# Side-chain replacements in a minibinder against acyl carrier protein

The serine of the Asp-Ser-Leu motif is the signature residue of an acyl carrier protein, being the attachment point for its phosphopantetheine arm. In the target, acyl carrier protein from Cellulomonas wangsupingiae, this serine lies beside a hydrophobic helical face with a largely acidic rim.

Target sequence: MDEVEVKVRTTLARVVPPGVDVPALPADADLVEDVGLDSLRVVALLTGIEDELGVECEPDLLDEPGRRSVRALVEHLSPLVADARGDAARAAGTGDDALRSATVEAEPLVR

Starting minibinder of 65 residues: PHYSRKEQKIMKYFKEYTKDKNPEEIEEGLEILRNGLKDNPERLEQLIEIFIDAVMEVYEEKKRQ

Structure prediction before any mutation:
């Protein structure tokens, strides 16, 4: 299971109504219609996700039906998490990104 | 007030939660916040402050009607 999804599901488990089996919850389940999250639980979920992942979320992220699922959350959050970790990796070293950057920079001009 | 634009949106959602709740259900809401944010007490305190303000505004609005 993807690390972002694990953290989303862990946070979700703290705020769901009693009886919801978050590990077994389908990723496409609507968190409002199918799971029963109310306005307060949504705020708690998103704020907890911000804390867990070190990213920032708007409180109205789950307003749209069809965008109120674990899958939708993971899709929204994964680029933000990758950006935060990419910054940390660049600060720590030169790795594959430095080699790749040289290749990309050379691609348009070296032909 | 002193709330940011993001906090004002949170206030709106807390008011939506509150408008059909009795005092016992308000206490349950506080427990939901505590459980969801137990690992970040500064953030929890901020949300509880906003939630209490939202509850007070809803109840003041009900009294005027």
């Amino acid at each position: 299971m993807d690390e972002v999804e694990v953290k989303v599901r862990t946070t979700l488990a703290r705020v769901v109504p009693p009886g919801v089996d978050v590990p077994a919850l389908p990723a496409d389940a609507d968190l409002v219609e199918d799971v029963g999250l109310d306005s307060l639980r949504v705020v708690a979920l998103l704020t907890g996700i911000e804390d867990e992942l070190g990213v920032e979320c708007e409180p109205d992220l789950l307003d749209e039906p069809g965008r109120r699922s674990v899958r939708a959350l993971v899709e929204h959050l994964s680029p933000l998490v990758a950006d935060a970790r990419g910054d940390a990796a660049r600060a720590a070293g030169t790795g594959d990104d430095a080699l790749r950057s040289a290749t990309v920079e050379a691609e348009p001009l070296v032909r | 007030p002193h709330y940011s634009r993001k906090e004002q949106k949170i206030m709106k959602y807390f008011k939506e939660y509150t408008k059909d709740k009795n005092p016992e259900e308000i206490e349950e809401g506080l427990e939901i916040l505590r459980n969801g944010l137990k690992d970040n007490p500064e953030r929890l305190e901020q949300l509880i402050e906003i939630f209490i303000d939202a509850v007070m505004e809803v109840y003041e609005e009900k009294k005027r009607q």

All structures and binding outcomes described here are computed predictions, and none has been measured.

In the starting design, nonpolar side chains from the binder's three helices cover target Leu40, Val43 and Thr47. Around them, binder Lys6, Lys9 and Arg43 form salt bridges with the rim. Each variant is made from the best design so far and compared with it.

## M11K and N35A

M11K with N35A yields a binder predicted to grip the target about as firmly as the starting design. Binder position 11, in helix 1, makes no lasting contact with either side chain, and position 35, in helix 2, only grazes target Arg14 before and after. Neither replacement is kept.

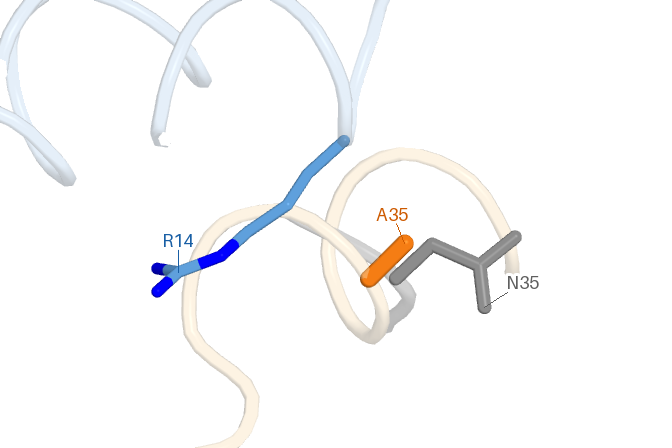
N35A beside target Arg14, with the old side chain in gray, the new one in orange and the target residue in blue. Here and below, any dashes link polar atoms that lie close in one sampled model; a bond that most other predictions lack is treated as absent in the text.

## K6Q

With K6Q introduced, predicted affinity falls. Lys6, in binder helix 1, forms salt bridges with target Glu50 and Glu56, hydrogen-bonds to the Cys57 backbone and rests on Pro59. Glutamine offers only a hydrogen bond to target Glu58, and binder Lys9 also loses its bridge to target Asp60. A neutral amide seems a poor substitute here, and lysine stays.

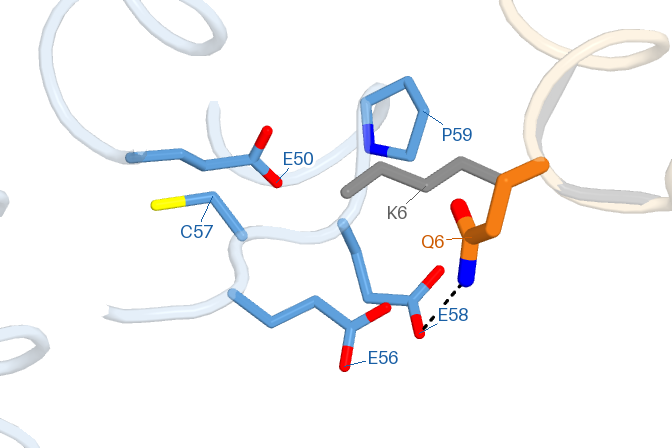
K6Q among target Glu50, Glu56, Cys57, Glu58 and Pro59.

## F14Q and I32M

Against the best design so far, F14Q with I32M is modelled as far weaker. Binder Phe14 covers target Leu40 and Val43, whereas glutamine reaches only Leu40. In helix 2, binder Met32 keeps the isoleucine's contacts with target Leu40 and Arg41 and adds Val15 and Ala44. Putting a polar group on the hydrophobic face is the likelier cost, although the effects are not separated. Both are discarded.

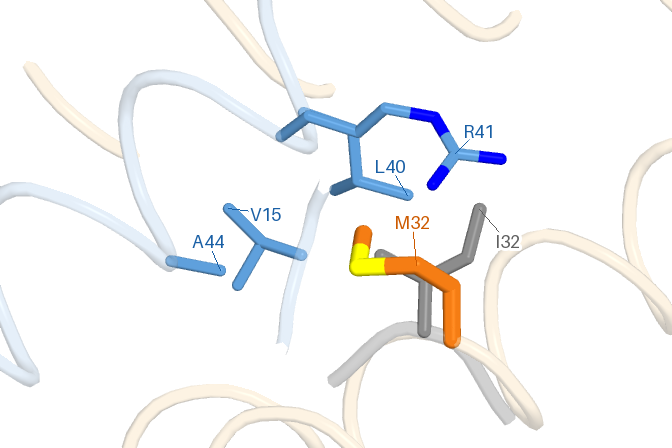
I32M with target Val15, Leu40, Arg41 and Ala44.

## R43E and F51W

For R43E with F51W, both in helix 3, computed binding is much lower. Binder Arg43 pairs with target Glu50 and Asp51; glutamate loses those bridges, lies against target Thr47 and brings a negative charge close to Asp51. Binder Trp51 touches target Leu40 as phenylalanine does. Charge reversal is a plausible cause, though the larger ring may contribute, and neither change is retained.

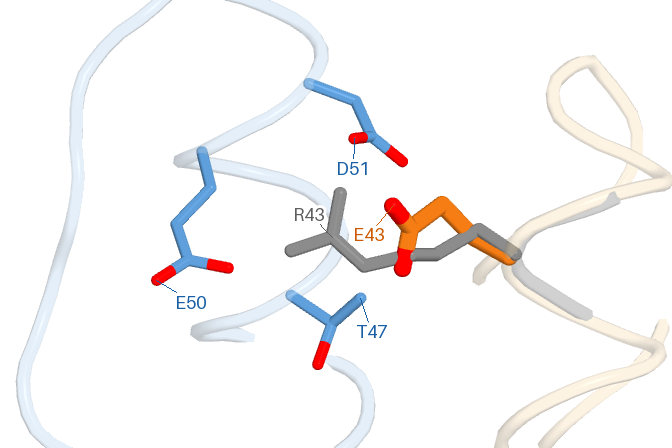
R43E near target Thr47, Glu50 and Asp51.

## K38P

Given K38P, predicted binding rises. In the binder loop between helices 2 and 3, Lys38 only brushes target Arg14, while proline settles against it. Proline may also stiffen the loop, and it removes a positive charge near the arginine. Although binder Leu47 loses contact with target Val43, this variant becomes the best design so far.

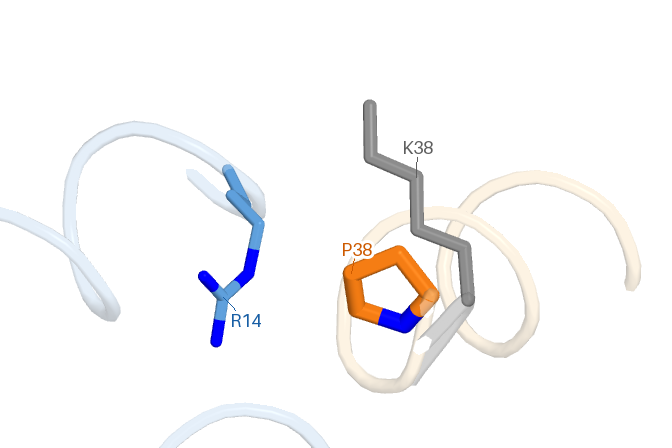
K38P beside target Arg14.

## L37H and P38D

The pairing of L37H and P38D is predicted to be unfavorable. Binder Leu37 lies against target Thr47 and Asp51, whereas histidine touches Ala44 and hydrogen-bonds to Thr47. Binder Asp38 gives up the proline's contact with target Arg14, and binder Asn40 no longer rests on target Asp51. The new hydrogen bond apparently cannot repay the lost loop packing, so leucine and proline remain.

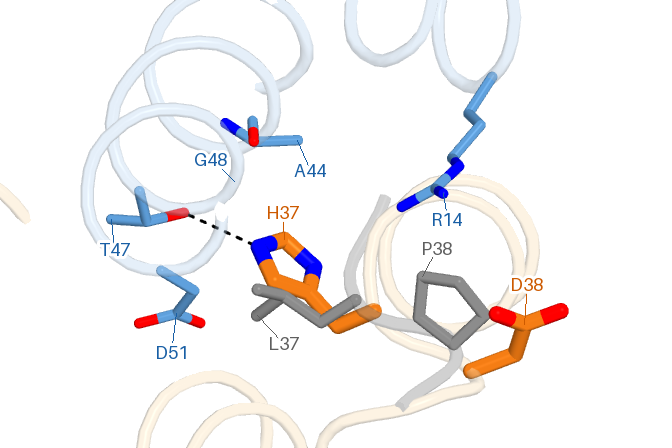
L37H and P38D with target Arg14, Ala44, Thr47, Gly48 and Asp51.

## F51H

F51H yields a binder expected to hold the target less firmly than the best design so far. Both rings contact target Leu40, so the contacts alone do not explain the loss. Histidine is smaller and more polar, which probably makes it a poorer partner for leucine. The binder keeps Phe51.

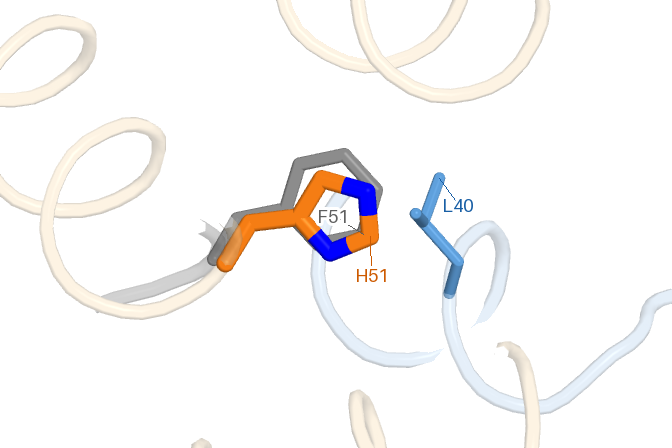
F51H beside target Leu40.

## E16Y and G29Q

With E16Y and G29Q introduced, modelled affinity falls sharply. Binder Glu16 and Gly29 only skim target Ser39 and Leu40, respectively. The new tyrosine lies against target Pro59, Asp60 and Asp63, hydrogen-bonding to the last, and the glutamine meets Leu40. These contacts belong to a different binding pose, suggesting that the original arrangement does not accommodate one or both larger side chains. Neither is kept.

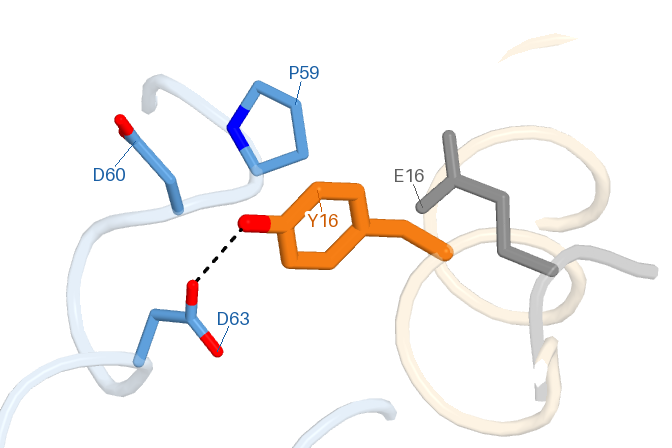
E16Y near target Pro59, Asp60 and Asp63, with the old binder superimposed on the new pose.

## Y13K and G36A

Relative to the best design so far, Y13K with G36A is predicted to be stronger. Tyr13, in binder helix 1, touches target Ser39, Val43, Pro59 and Asp60 and hydrogen-bonds to Asp63. Lysine keeps the packing against Ser39 and Val43 and forms a salt bridge with Asp63, its aliphatic stem and charged tip seemingly suited to this border between face and rim. In helix 2, binder Ala36 rests on target Ala44, which glycine scarcely reaches, and binder Arg43 gains packing against target Glu50. The gain belongs to the pair, and both are carried forward with K38P.

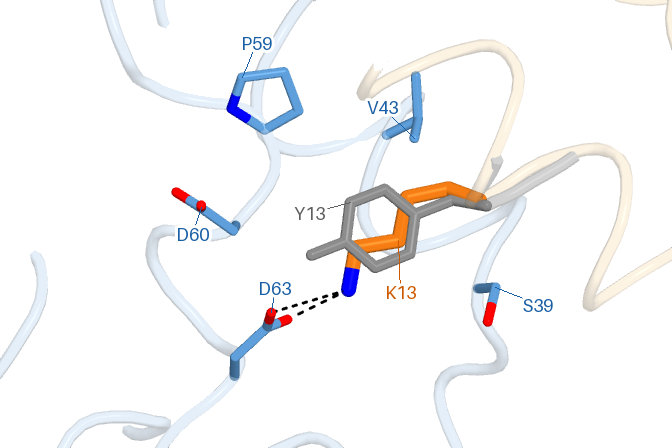
Y13K among target Ser39, Val43, Pro59, Asp60 and Asp63.

## A36M

For A36M, computed binding is far lower. Methionine extends beyond target Ala44 to Arg14 and Val15, but packing is lost between binder Pro38 and target Arg14, and between binder Arg43 and target Glu50. The space appears too tight for a long side chain, whose added contacts displace existing ones. Alanine stays.

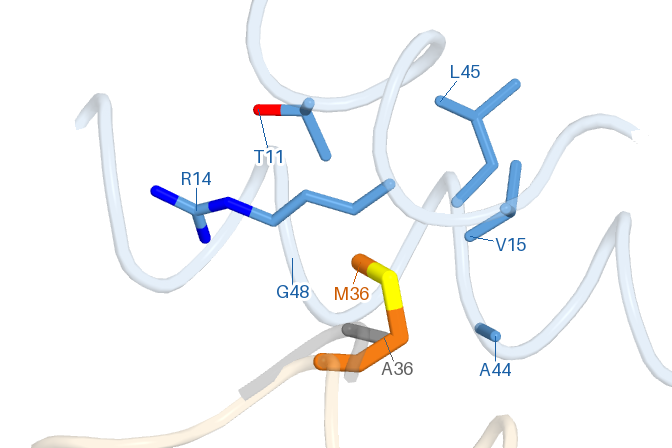
A36M among target Thr11, Arg14, Val15, Ala44, Leu45 and Gly48.

## L47Y

Given L47Y, predicted binding stays about level. Leu47, in binder helix 3, touches target Thr47; tyrosine adds a hydrogen bond to it and reaches target Val43. Binder Arg43 meanwhile trades packing against target Thr47 and Glu50 for hydrogen bonds to Thr47 and a salt bridge with Asp51. Gains and losses may cancel, and the replacement is not adopted.

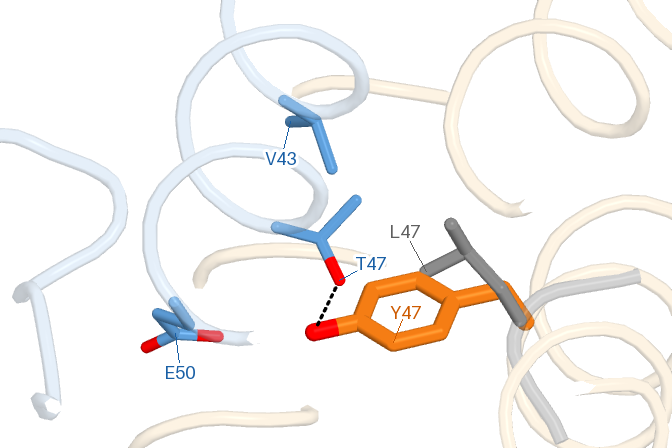
L47Y with target Val43, Thr47 and Glu50.

## K9F

K9F is modelled as unfavorable for binding. Lys9, in binder helix 1, bridges target Glu58 and Asp60 while lying across Pro59. Phenylalanine touches Pro59 and Asp60 but cannot pair with a charge, and binder Ile10 and Arg43 lose packing against target Pro59 and Glu50, respectively. A nonpolar ring seems ill suited to this acidic loop, so lysine is retained.

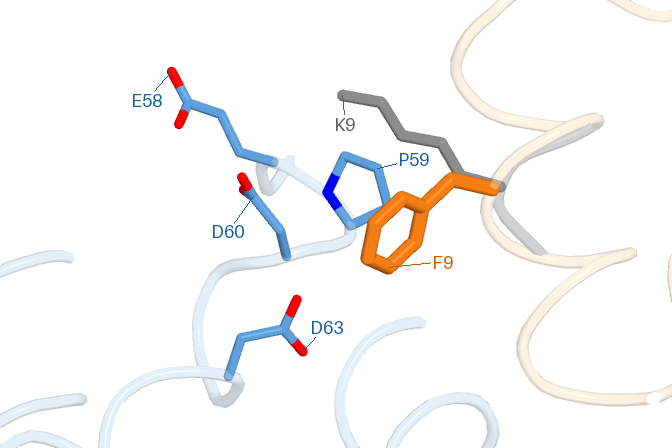
K9F near target Glu58, Pro59, Asp60 and Asp63.

## E16D and A36G

E16D with A36G gives a binder predicted to hold the target about as firmly as the best design so far. The shorter binder Asp16 loses the glutamate's hydrogen bond to target Ser39, and glycine gives up the packing against target Ala44, while binder Leu47 regains target Val43. The tolerance of glycine hints that Y13K supplies most of the earlier gain, though E16D clouds the comparison. Neither change is kept.

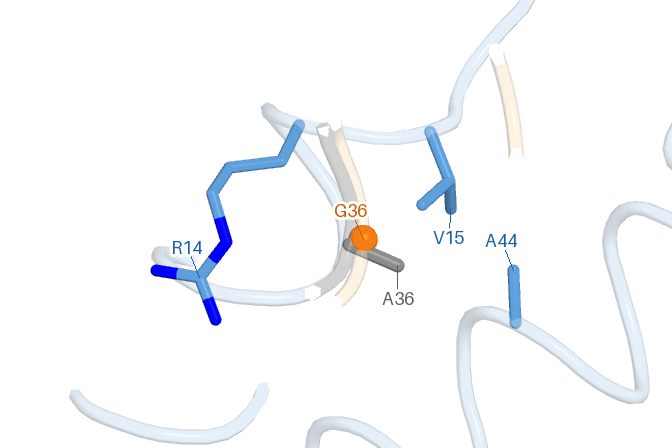
A36G with target Arg14, Val15 and Ala44.

## K9R

With K9R introduced, expected affinity holds roughly steady. Arginine keeps the contact with target Pro59 but not the salt bridges to Glu58 and Asp60. Taken with K9F, this suggests that a flexible, positive side chain near the acidic loop matters more than any particular bridge. The binder keeps Lys9.

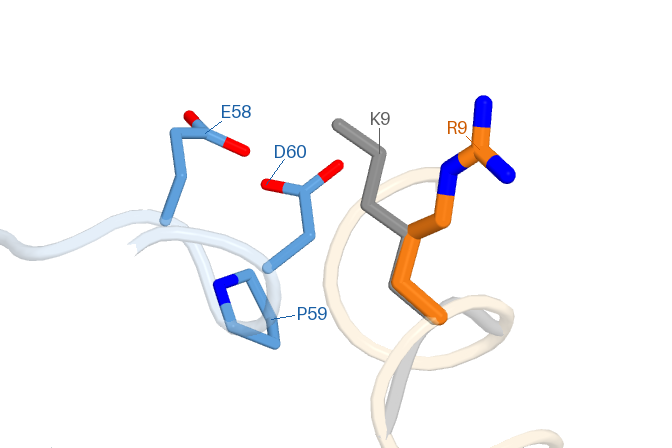
K9R near target Glu58, Pro59 and Asp60.

## K6M

K6M and the best design so far are computed to be about equivalent. Methionine loses the salt bridge with target Glu50 and the hydrogen bond to the Cys57 backbone, but lies along target Glu56, Glu58 and Pro59. Such packing may compensate in a way that glutamine, tried in the starting design, does not. Lysine is retained.

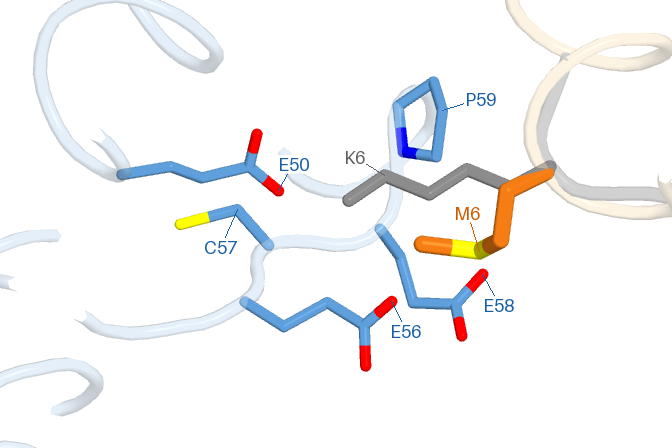
K6M among target Glu50, Glu56, Cys57, Glu58 and Pro59.

## G29M and L37S

For G29M with L37S, predicted binding is much lower. Binder Met29 presses against target Leu40 and Arg41, while binder Ser37 keeps target Asp51 but loses Thr47. Helix 1 contacts shift too: binder Lys13 gains target Pro59 and Asp60, and binder Glu16 loses its hydrogen bond to target Ser39. Crowding in helix 2, thinner loop packing or both could be responsible. The variant is discarded.

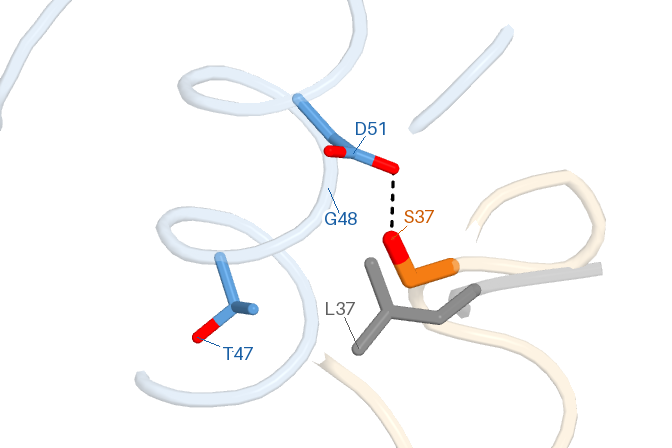
L37S with target Thr47, Gly48 and Asp51.

## K13G and L37Y

Given K13G and L37Y, modelled binding drops steeply. Binder Gly13 makes a backbone hydrogen bond to target Ser39 but lacks the lysine's packing and its bridge to Asp63. Binder Tyr37 leaves target Asp51, stays on Thr47 and hydrogen-bonds to the backbone of Ala44 and Gly48. Despite new polar contacts elsewhere, binder Lys6, Lys9 and Ile10 each lose an interaction with the target's acidic loop, which suggests a loosened helix 1. Neither replacement can be blamed alone, and neither is kept.

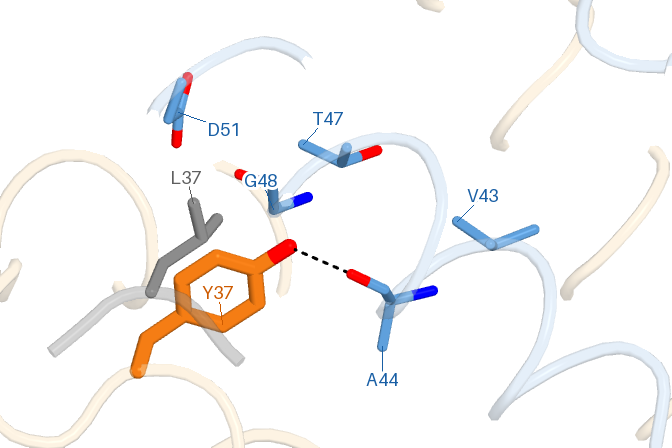
L37Y among target Val43, Ala44, Thr47, Gly48 and Asp51.

## Y17F and F51Y

Y17F with F51Y has essentially no predicted effect on binding. Binder position 17 still covers target Asp38 and Leu40, and binder position 51 still meets Leu40. The rings appear to matter more than the presence or absence of a hydroxyl group. The original residues stay.

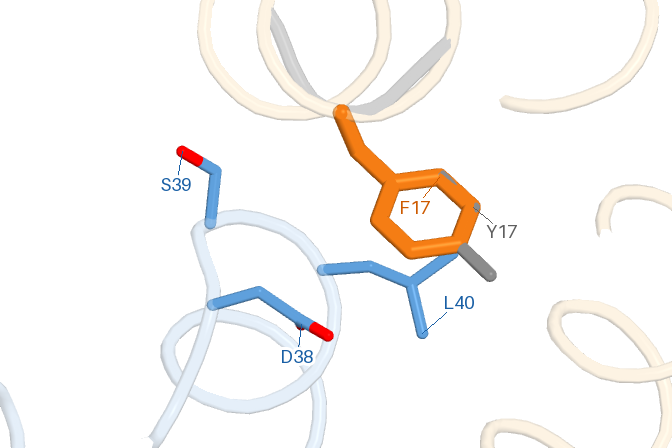
Y17F with target Asp38, Ser39 and Leu40.

## The design carrying Y13K, G36A and K38P

The best design overall carries Y13K, G36A and K38P. It is predicted to bind far better than the starting design, and its interface is modelled with confidence.

Final sequence: PHYSRKEQKIMKKFKEYTKDKNPEEIEEGLEILRNALPDNPERLEQLIEIFIDAVMEVYEEKKRQ

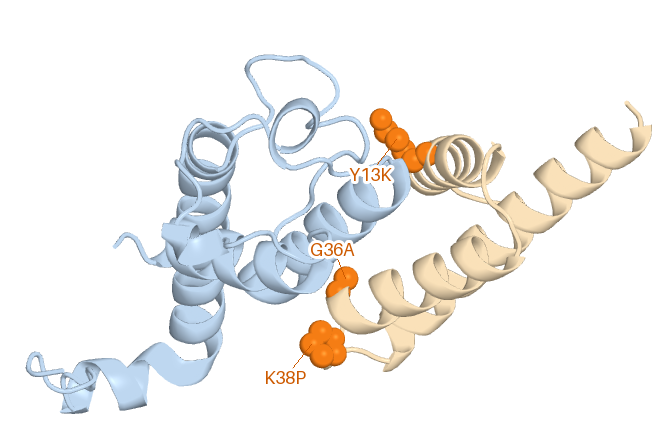
The whole final complex, with the target in pale blue, the binder in pale orange and the side chains that differ from the start as orange spheres.

## What the target wants from a binder

The predictions favor a nonpolar cover for target Leu40, Val43, Ala44 and Thr47, supplied by binder Ile10, Phe14, Tyr17, Ile32, Leu33, Leu37, Leu47 and Phe51. Phenylalanine or tyrosine appears acceptable at binder positions 17 and 51, and leucine or tyrosine at 47.

At the acidic rim they favor long, positive side chains: binder Lys6 and Arg43 at target Glu50, binder Lys9 at target Glu58 and Asp60, and binder Lys13 at target Asp63. Methionine is tolerated at binder position 6 and arginine at 9. Near target Arg14 and Ala44, the preference is for alanine or glycine at binder position 36 and proline at 38.

Single replacements argue against glutamine at binder position 6, phenylalanine at 9, methionine at 36 and histidine at 51. With less certainty, because the changes come in pairs, the predictions also disfavor glycine at 13, a polar residue at 14, added bulk at 16 or 29, replacing Leu37, and an acid at 38 or 43.